Scientist: A helical proline sits in the site this nanobody addresses on its target, an EthD domain-containing protein from Actinomycetes.

The target sequence is: MHKLLVLYPHPTDPEAFKAHYEGTHLPLAAKLPGMLDHRYTFEVHAEPESPYFALFEADFPDAATMAAALASPEGQAVQADVPNYATGGAVVLDYPVLTR

The starting nanobody is: EVQLVESGGGLVQAGESLRLSCAASGSIASADNVGWYRQPPGKQREGVAAILRNGRTEYAESVKGRFAISKANAKNTVYLQMNSLRPEDTAVYYCKVWLDWINYWGQGTQVTVSS

This is the structural model for those sequences.
Amino acid sequence: MHKLLVLYPHPTDPEAFKAHYEGTHLPLAAKLPGMLDHRYTFEVHAEPESPYFALFEADFPDAATMAAALASPEGQAVQADVPNYATGGAVVLDYPVLTR
Amino acid sequence: EVQLVESGGGLVQAGESLRLSCAASGSIASADNVGWYRQPPGKQREGVAAILRNGRTEYAESVKGRFAISKANAKNTVYLQMNSLRPEDTAVYYCKVWLDWINYWGQGTQVTVSS
Repeated sequence: MHKLLVLYPHPTDPEAFKAHYEGTHLPLAAKLPGMLDHRYTFEVHAEPESPYFALFEADFPDAATMAAALASPEGQAVQADVPNYATGGAVVLDYPVLTR
Repeated sequence: EVQLVESGGGLVQAGESLRLSCAASGSIASADNVGWYRQPPGKQREGVAAILRNGRTEYAESVKGRFAISKANAKNTVYLQMNSLRPEDTAVYYCKVWLDWINYWGQGTQVTVSS
């Protein structure tokens, strides 16, 4: 199991972010090849305050499948869309999931 | 590799206007987005205004109708026109450029609005 995590710092206009994200970006992300599942939230808590407004998680069987997804035309379309809504930028992380 | 320098801050009275400038050391024509942020005393930095890659402008609710962002690509400069200033607009204002997945920040310029 390998996970992709995207963290979004606070945007200038949160309502515009949500509208574009749900109306345009998520449909693009849903097309990523080899993705097992995905989820998101607009409510990220941290003490004393969260530096992030939103996050996205995606599950892949392995790192090679994730890399192929991001290199695909679908992955390129997802990456190209981020500047259309993420006025606070985006932090992209990936990691293997270890279980006991 | 983009350096940003803000200018135009100062002390003004409520209801007055200021125009902030942000000079970039390199081309901003291909920037993914550009924007202004502010940090009020004792608070977290917050977004104020942005120009997105598709040319759309966005504003924080607290400044809509009072502030206007623009850019002049030929001058590599981003502007923030601030009208009808209020004491709660008092903050250090930062210019930001997002280019090639890197956020570039200026050093900030102080804006102080007295009643």

How do they meet?

Colleague: That proline, target Pro83, touches all three binding loops, through binder Asp32 in CDR1, Arg53 in CDR2 and Trp98 in CDR3. Numbering runs sequentially along each chain rather than by an antibody scheme. All the structures and effects here are computed predictions, untested by experiment.

Scientist: What does the binder mutation Asn54Gln do to affinity for the target?

Colleague: It leaves predicted affinity about the same, so the parent sequence stays. Either amide at this CDR2 position only grazes target Asn84. Binder Asn33 loses its hydrogen bond to the backbone of target Ala86, at no evident cost.

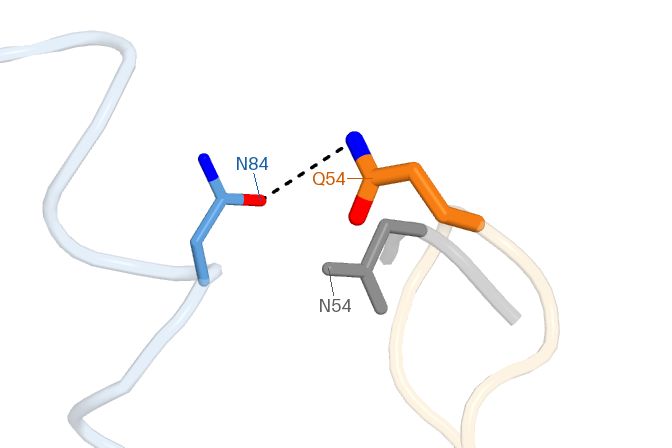
Asn54Gln is shown beside target Asn84, with the old side chain gray, the new one orange and the target blue. In every panel, a dashed line is a polar contact in that particular model; only those that persist from model to model count as bonds in the text.

Scientist: Does the Lys96Asn variant improve binding?

Colleague: No, it is a large predicted regression. Lys96 in CDR3 hydrogen-bonds to the backbone of target Thr87, and with asparagine the nanobody cannot be placed reliably. The shorter, neutral side chain may lack the reach or charge needed there.

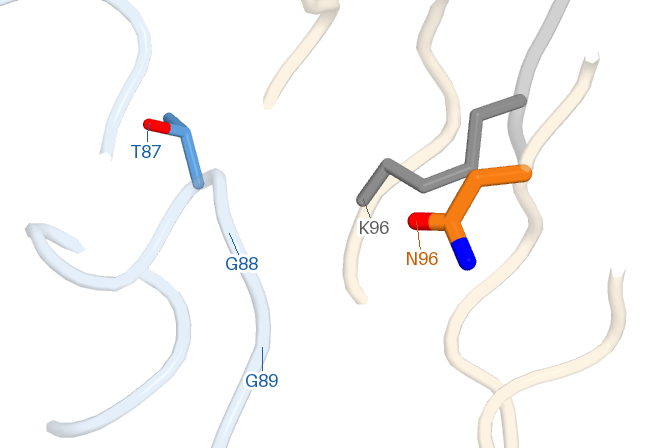
Lys96Asn is shown with target Thr87, Gly88 and Gly89.

Scientist: What happens to affinity when Asp32Ile is introduced?

Colleague: Predicted affinity falls sharply. Binder Asp32 rests against target Pro83, and the variant gives no dependable arrangement to compare. Although a hydrophobic residue might seem a natural neighbor for proline, branched isoleucine may disturb a CDR1 shape that aspartate supports.

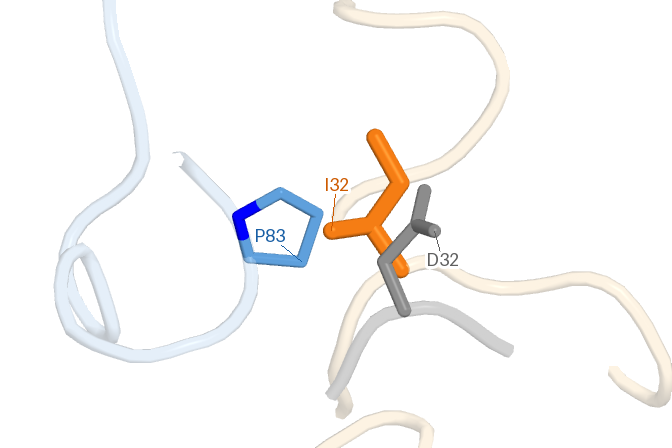
Asp32Ile is shown next to target Pro83.

Scientist: What does Trp98Phe do to affinity?

Colleague: It reduces the modelled affinity. Binder Trp98 spreads across target Val82, Pro83, Ala86 and Gly89, whereas phenylalanine keeps only Gly89. An aromatic ring alone seems insufficient, and this largely nonpolar patch probably needs the breadth of tryptophan's fused rings.

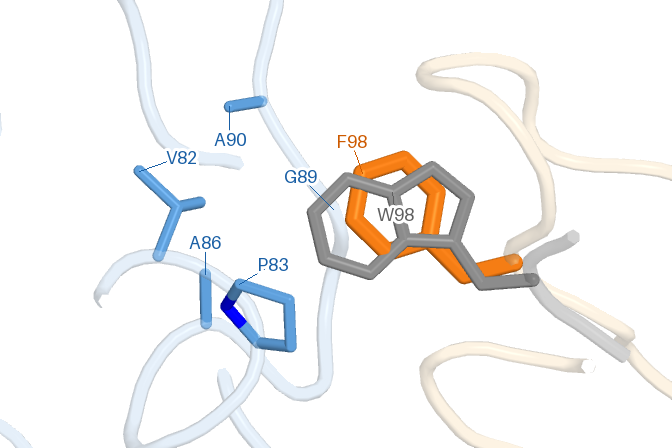
Trp98Phe is shown among target Val82, Pro83, Ala86, Gly89 and Ala90.

Scientist: Is Asn103Asp an improvement in binding?

Colleague: No, predicted binding is neither better nor worse. Asn103 in CDR3 brushes target Gly88 and Gly89, while aspartate makes no lasting contact. Binder Asn33 loses its bond to target Ala86, and binder Trp101 leaves target Gln79, without an apparent penalty. The mutation is not kept.

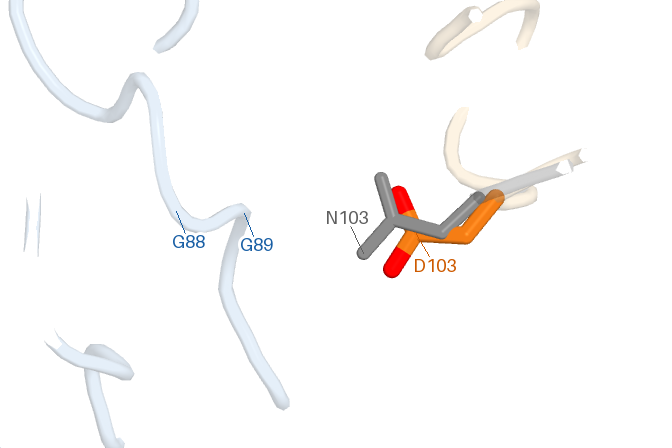
Asn103Asp is shown near target Gly88 and Gly89.

Scientist: What happens to affinity with Arg53Ile?

Colleague: Computed affinity holds steady, and the parent sequence keeps arginine. Both side chains lie against target Pro83, which suggests that this CDR2 contact depends on nonpolar surface more than on positive charge.

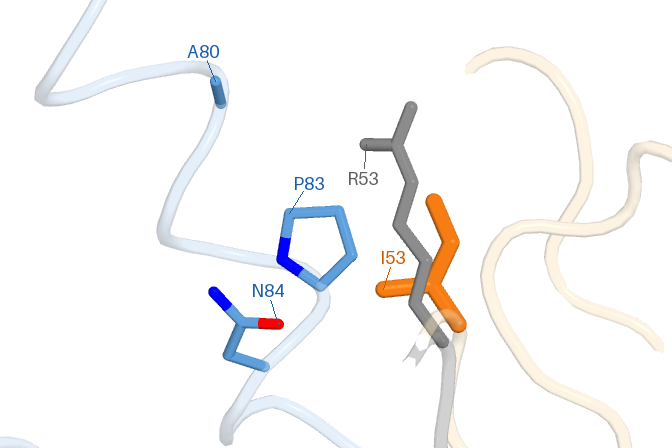
Arg53Ile is shown with target Ala80, Pro83 and Asn84.

Scientist: And what does Arg56Ile do to affinity?

Colleague: It lowers predicted affinity. Arg56 in CDR2 donates a hydrogen bond to the backbone of target Asn84. An isoleucine side chain cannot do that, but the variant has no trustworthy placement, so the cause could equally be a poor fit in the loop.

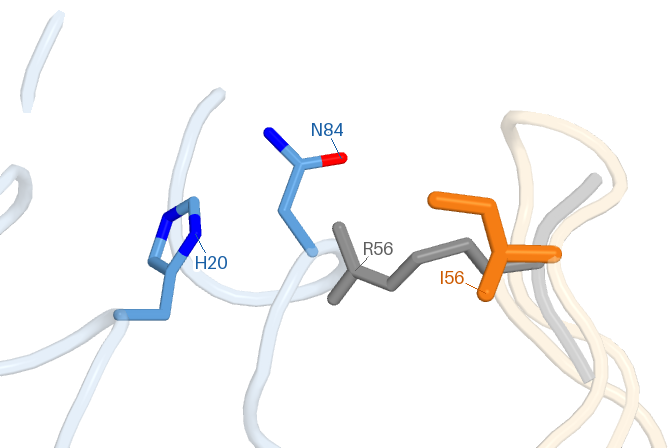
Arg56Ile is shown beside target His20 and Asn84.

Scientist: Does Arg56Leu represent an improvement?

Colleague: No, it is also a predicted regression, again without a reliable structure of the complex. Leucine likewise cannot make arginine's bond to target Asn84. It branches farther from the backbone than isoleucine, so the location of the branch is unlikely to be the whole problem.

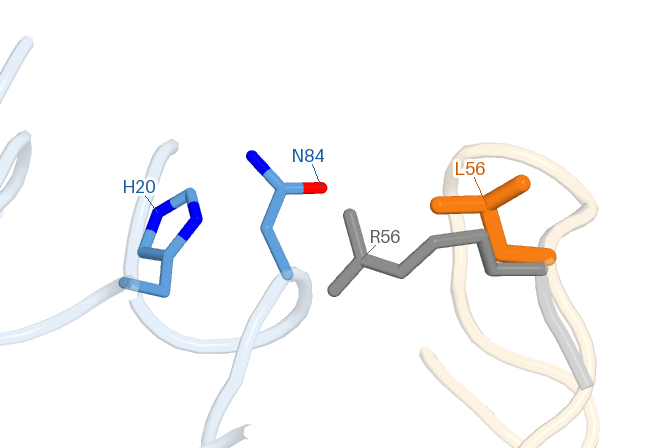
Arg56Leu is shown beside target His20 and Asn84.

Scientist: What happens when Leu52Tyr goes into the binder?

Colleague: Expected affinity drops steeply. Leu52 in CDR2 nestles against target Asn84, Tyr85 and Thr87. With tyrosine the binding arrangement is uncertain, perhaps because a long, rigid ring does not fit the space that leucine fills.

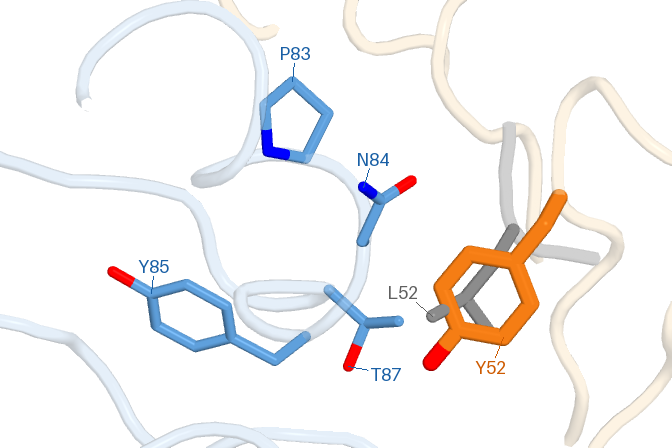
Leu52Tyr is shown with target Pro83, Asn84, Tyr85 and Thr87.

Scientist: What do Arg53Asn and Arg56Lys together do to affinity?

Colleague: They reduce it in the predictions. Binder Asn53 still meets target Pro83, but binder Lys56 has no persistent contact in place of arginine's bond to target Asn84. Neither mutation appears alone, so neither can take the blame. The starting nanobody remains the parent sequence.

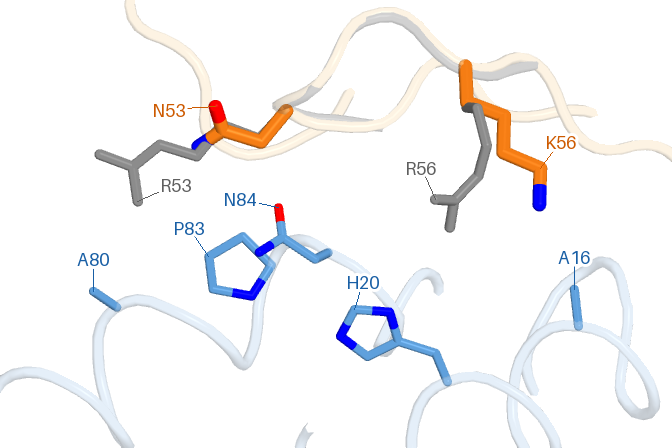
Arg53Asn and Arg56Lys are shown with target Ala16, His20, Ala80, Pro83 and Asn84.

Scientist: Does the variant combining Asn33Gln and Val34Leu improve binding?

Colleague: Yes, it is a large predicted improvement and becomes the parent sequence. In CDR1, Asn33 bonds to the backbone of target Ala86, whereas the longer glutamine bonds to the backbone of target Pro83 and leans on Thr87. Binder position 34 has no stable target contact before or after.

Binder Asn54 also gains packing and a backbone hydrogen bond with target Asn84, while binder Ala50 and Leu52 draw away from target Thr87. Glutamine's reach may reseat the loops, or leucine may alter their support from within, so the credit belongs to the pair.

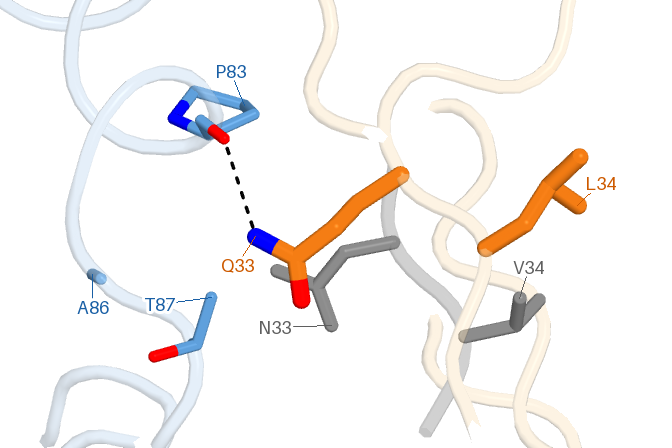
Asn33Gln and Val34Leu are shown with target Pro83, Ala86 and Thr87.

Scientist: What happens to affinity when Ala50Ile is added?

Colleague: Predicted affinity falls. Alanine at this CDR2 position only skims target Thr87, while isoleucine presses against it and target Thr12. However, binder Asn54 loses its hold on target Asn84, and binder Trp98 loses target Val82. The added bulk seems to gain local contact by unsettling the wider interface.

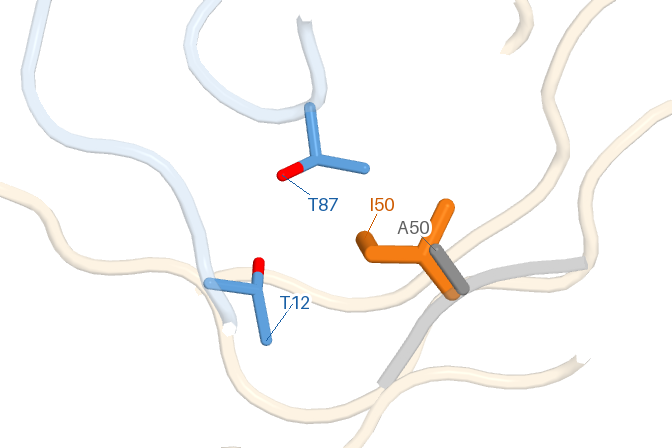
Ala50Ile is shown near target Thr12 and Thr87.

Scientist: What do Leu52Thr and Trp98Leu do to affinity?

Colleague: They greatly reduce the computed affinity. Binder Thr52 keeps leucine's contact with target Asn84, but Leu98 retains only target Pro83, giving up Val82, Ala86 and Gly89. Binder Trp101 also loses target Val82 and Val92. Gains elsewhere, including a bond between the backbones of binder Arg53 and target Pro83, do not compensate. The result fits Trp98Phe, though threonine may contribute.

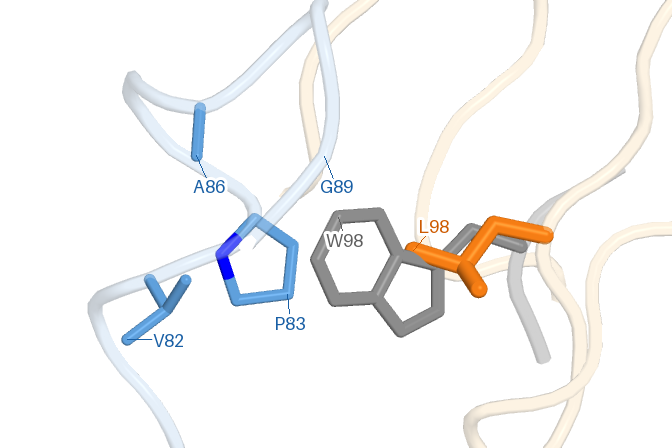
Trp98Leu is shown among target Val82, Pro83, Ala86 and Gly89.

Scientist: Is the Lys96His variant an improvement?

Colleague: No, predicted binding is far worse. In this parent sequence Lys96 only grazes target Thr87, and histidine makes no consistent contact. Binder Leu52 regains target Thr87, but binder Asn54 loses target Asn84 and binder Trp101 loses target Gln79. Together with Lys96Asn, this suggests that lysine helps organize the interface beyond its own contact.

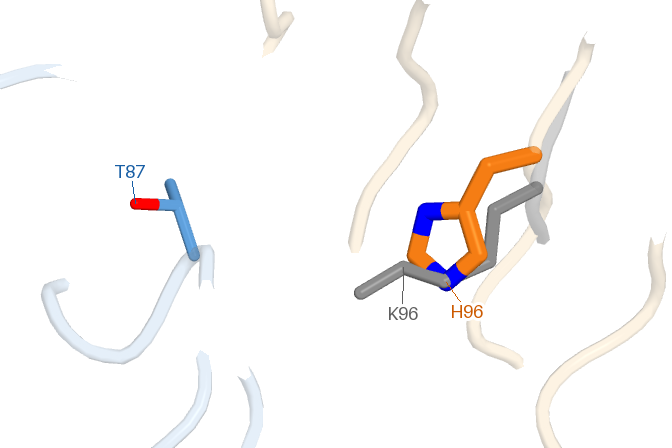
Lys96His is shown next to target Thr87.

Scientist: What happens to affinity with Asp32Gln?

Colleague: Modelled affinity falls a long way, so the parent sequence stands. Both residues touch target Pro83. Binder Arg53 gains a bond to the backbone of target Ala80, but binder Trp98 and Trp101 lose target Val82 and Val92, respectively. As with Asp32Ile, aspartate's size or charge may matter for how the loops sit.

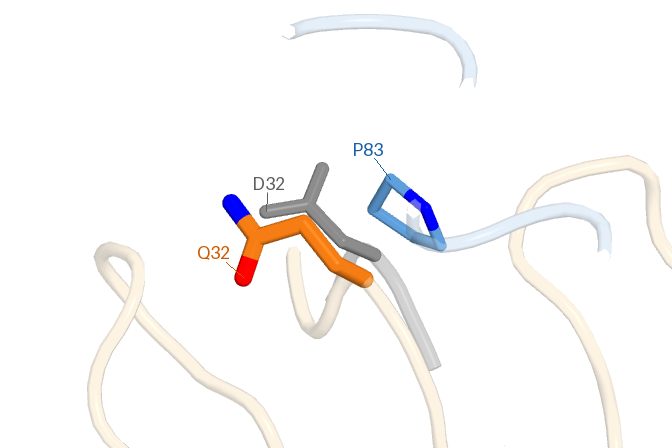
Asp32Gln is shown next to target Pro83.

Scientist: What does Glu58Asp do to affinity?

Colleague: It raises predicted affinity and is carried forward. In the parent sequence, Glu58 in CDR2 touches target Asp13 and Ala16 and hydrogen-bonds to target Thr87. The shorter aspartate keeps only Asp13, with their negative charges close together, while binder Leu52 regains target Thr87. That recovered packing may help, but the contacts do not readily explain the gain.

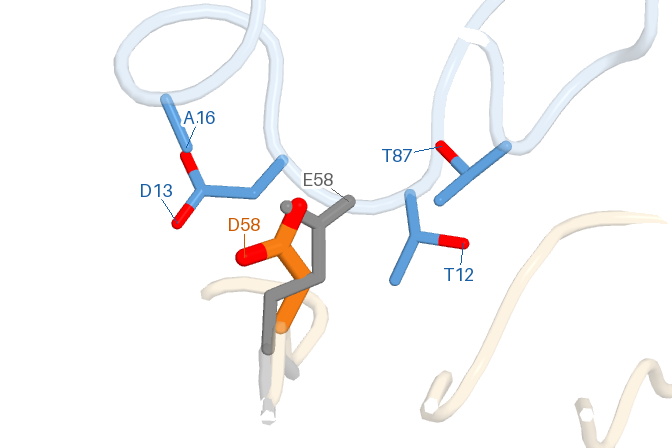
Glu58Asp is shown with target Thr12, Asp13, Ala16 and Thr87.

Scientist: Does Arg56Gly improve binding?

Colleague: Yes, it is a predicted improvement, and it is kept. Arginine's bond to target Asn84 disappears, and glycine has no regular target contact. Binder Arg53 now lies against target Ala80 and bonds to its backbone. Meanwhile, binder Leu52 loses its packing and Lys96 a hydrogen bond at target Thr87, and binder Trp98 leaves target Gly89.

Arg56's bond is therefore dispensable here. Glycine may allow a CDR2 shape that isoleucine, leucine and lysine disfavor, although those variants come from a different parent sequence.

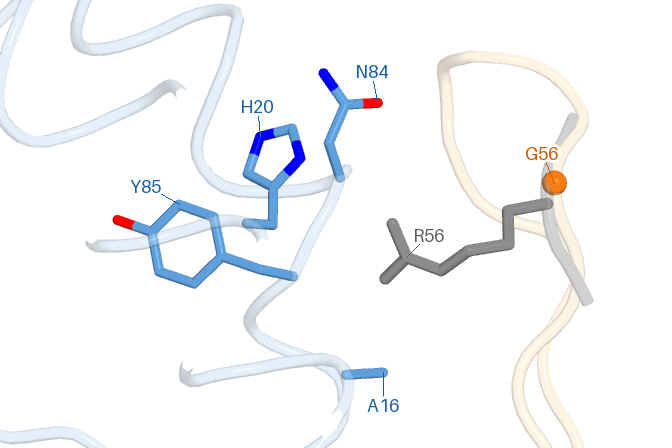
Arg56Gly is shown with target Ala16, His20, Asn84 and Tyr85.

Scientist: Which design is best overall?

Colleague: The one carrying Asn33Gln, Val34Leu, Arg56Gly and Glu58Asp. It is predicted to bind far better than the starting nanobody, and its interface is modelled with confidence.

Its sequence is: EVQLVESGGGLVQAGESLRLSCAASGSIASADQLGWYRQPPGKQREGVAAILRNGGTDYAESVKGRFAISKANAKNTVYLQMNSLRPEDTAVYYCKVWLDWINYWGQGTQVTVSS

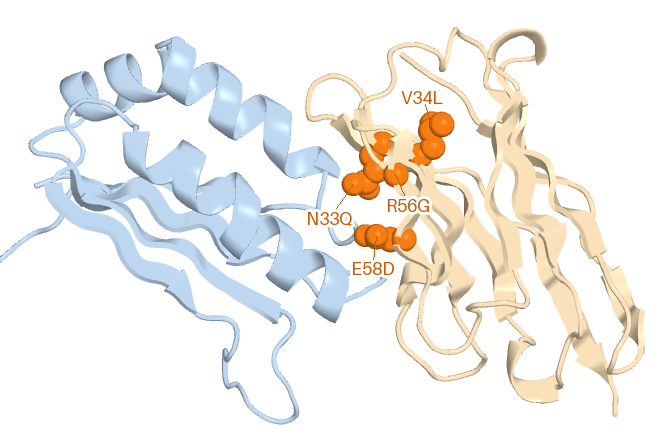
The whole final complex is shown with the target pale blue, the binder pale orange and the side chains that differ from the start as orange spheres.

Scientist: So what does this target want from a binder?

Colleague: The predictions favor broad nonpolar packing around target Pro83, combined with hydrogen bonds to the nearby target backbone. Binder Trp98 covers target Val82, Pro83 and Ala86, and binder Trp101 covers target Gln79, Val82 and Val92. Binder Gln33, favored together with Leu34, bonds to target Pro83, while binder Arg53, Asn54 and Tyr37 bond to target Ala80, Asn84 and Thr87, respectively. Binder Lys64 adds a salt bridge to target Asp13. The roles of Tyr37, Lys64 and Trp101 rest on contacts alone, since no variant changes them.

On the binder, the predictions also favor aspartate at 32 and 58, leucine at 52, lysine at 96, alanine at 50 and glycine at 56. They argue against shrinking Trp98, replacing Asp32 or Lys96, adding bulk at 50 or 52, and putting a branched hydrophobic side chain at 56.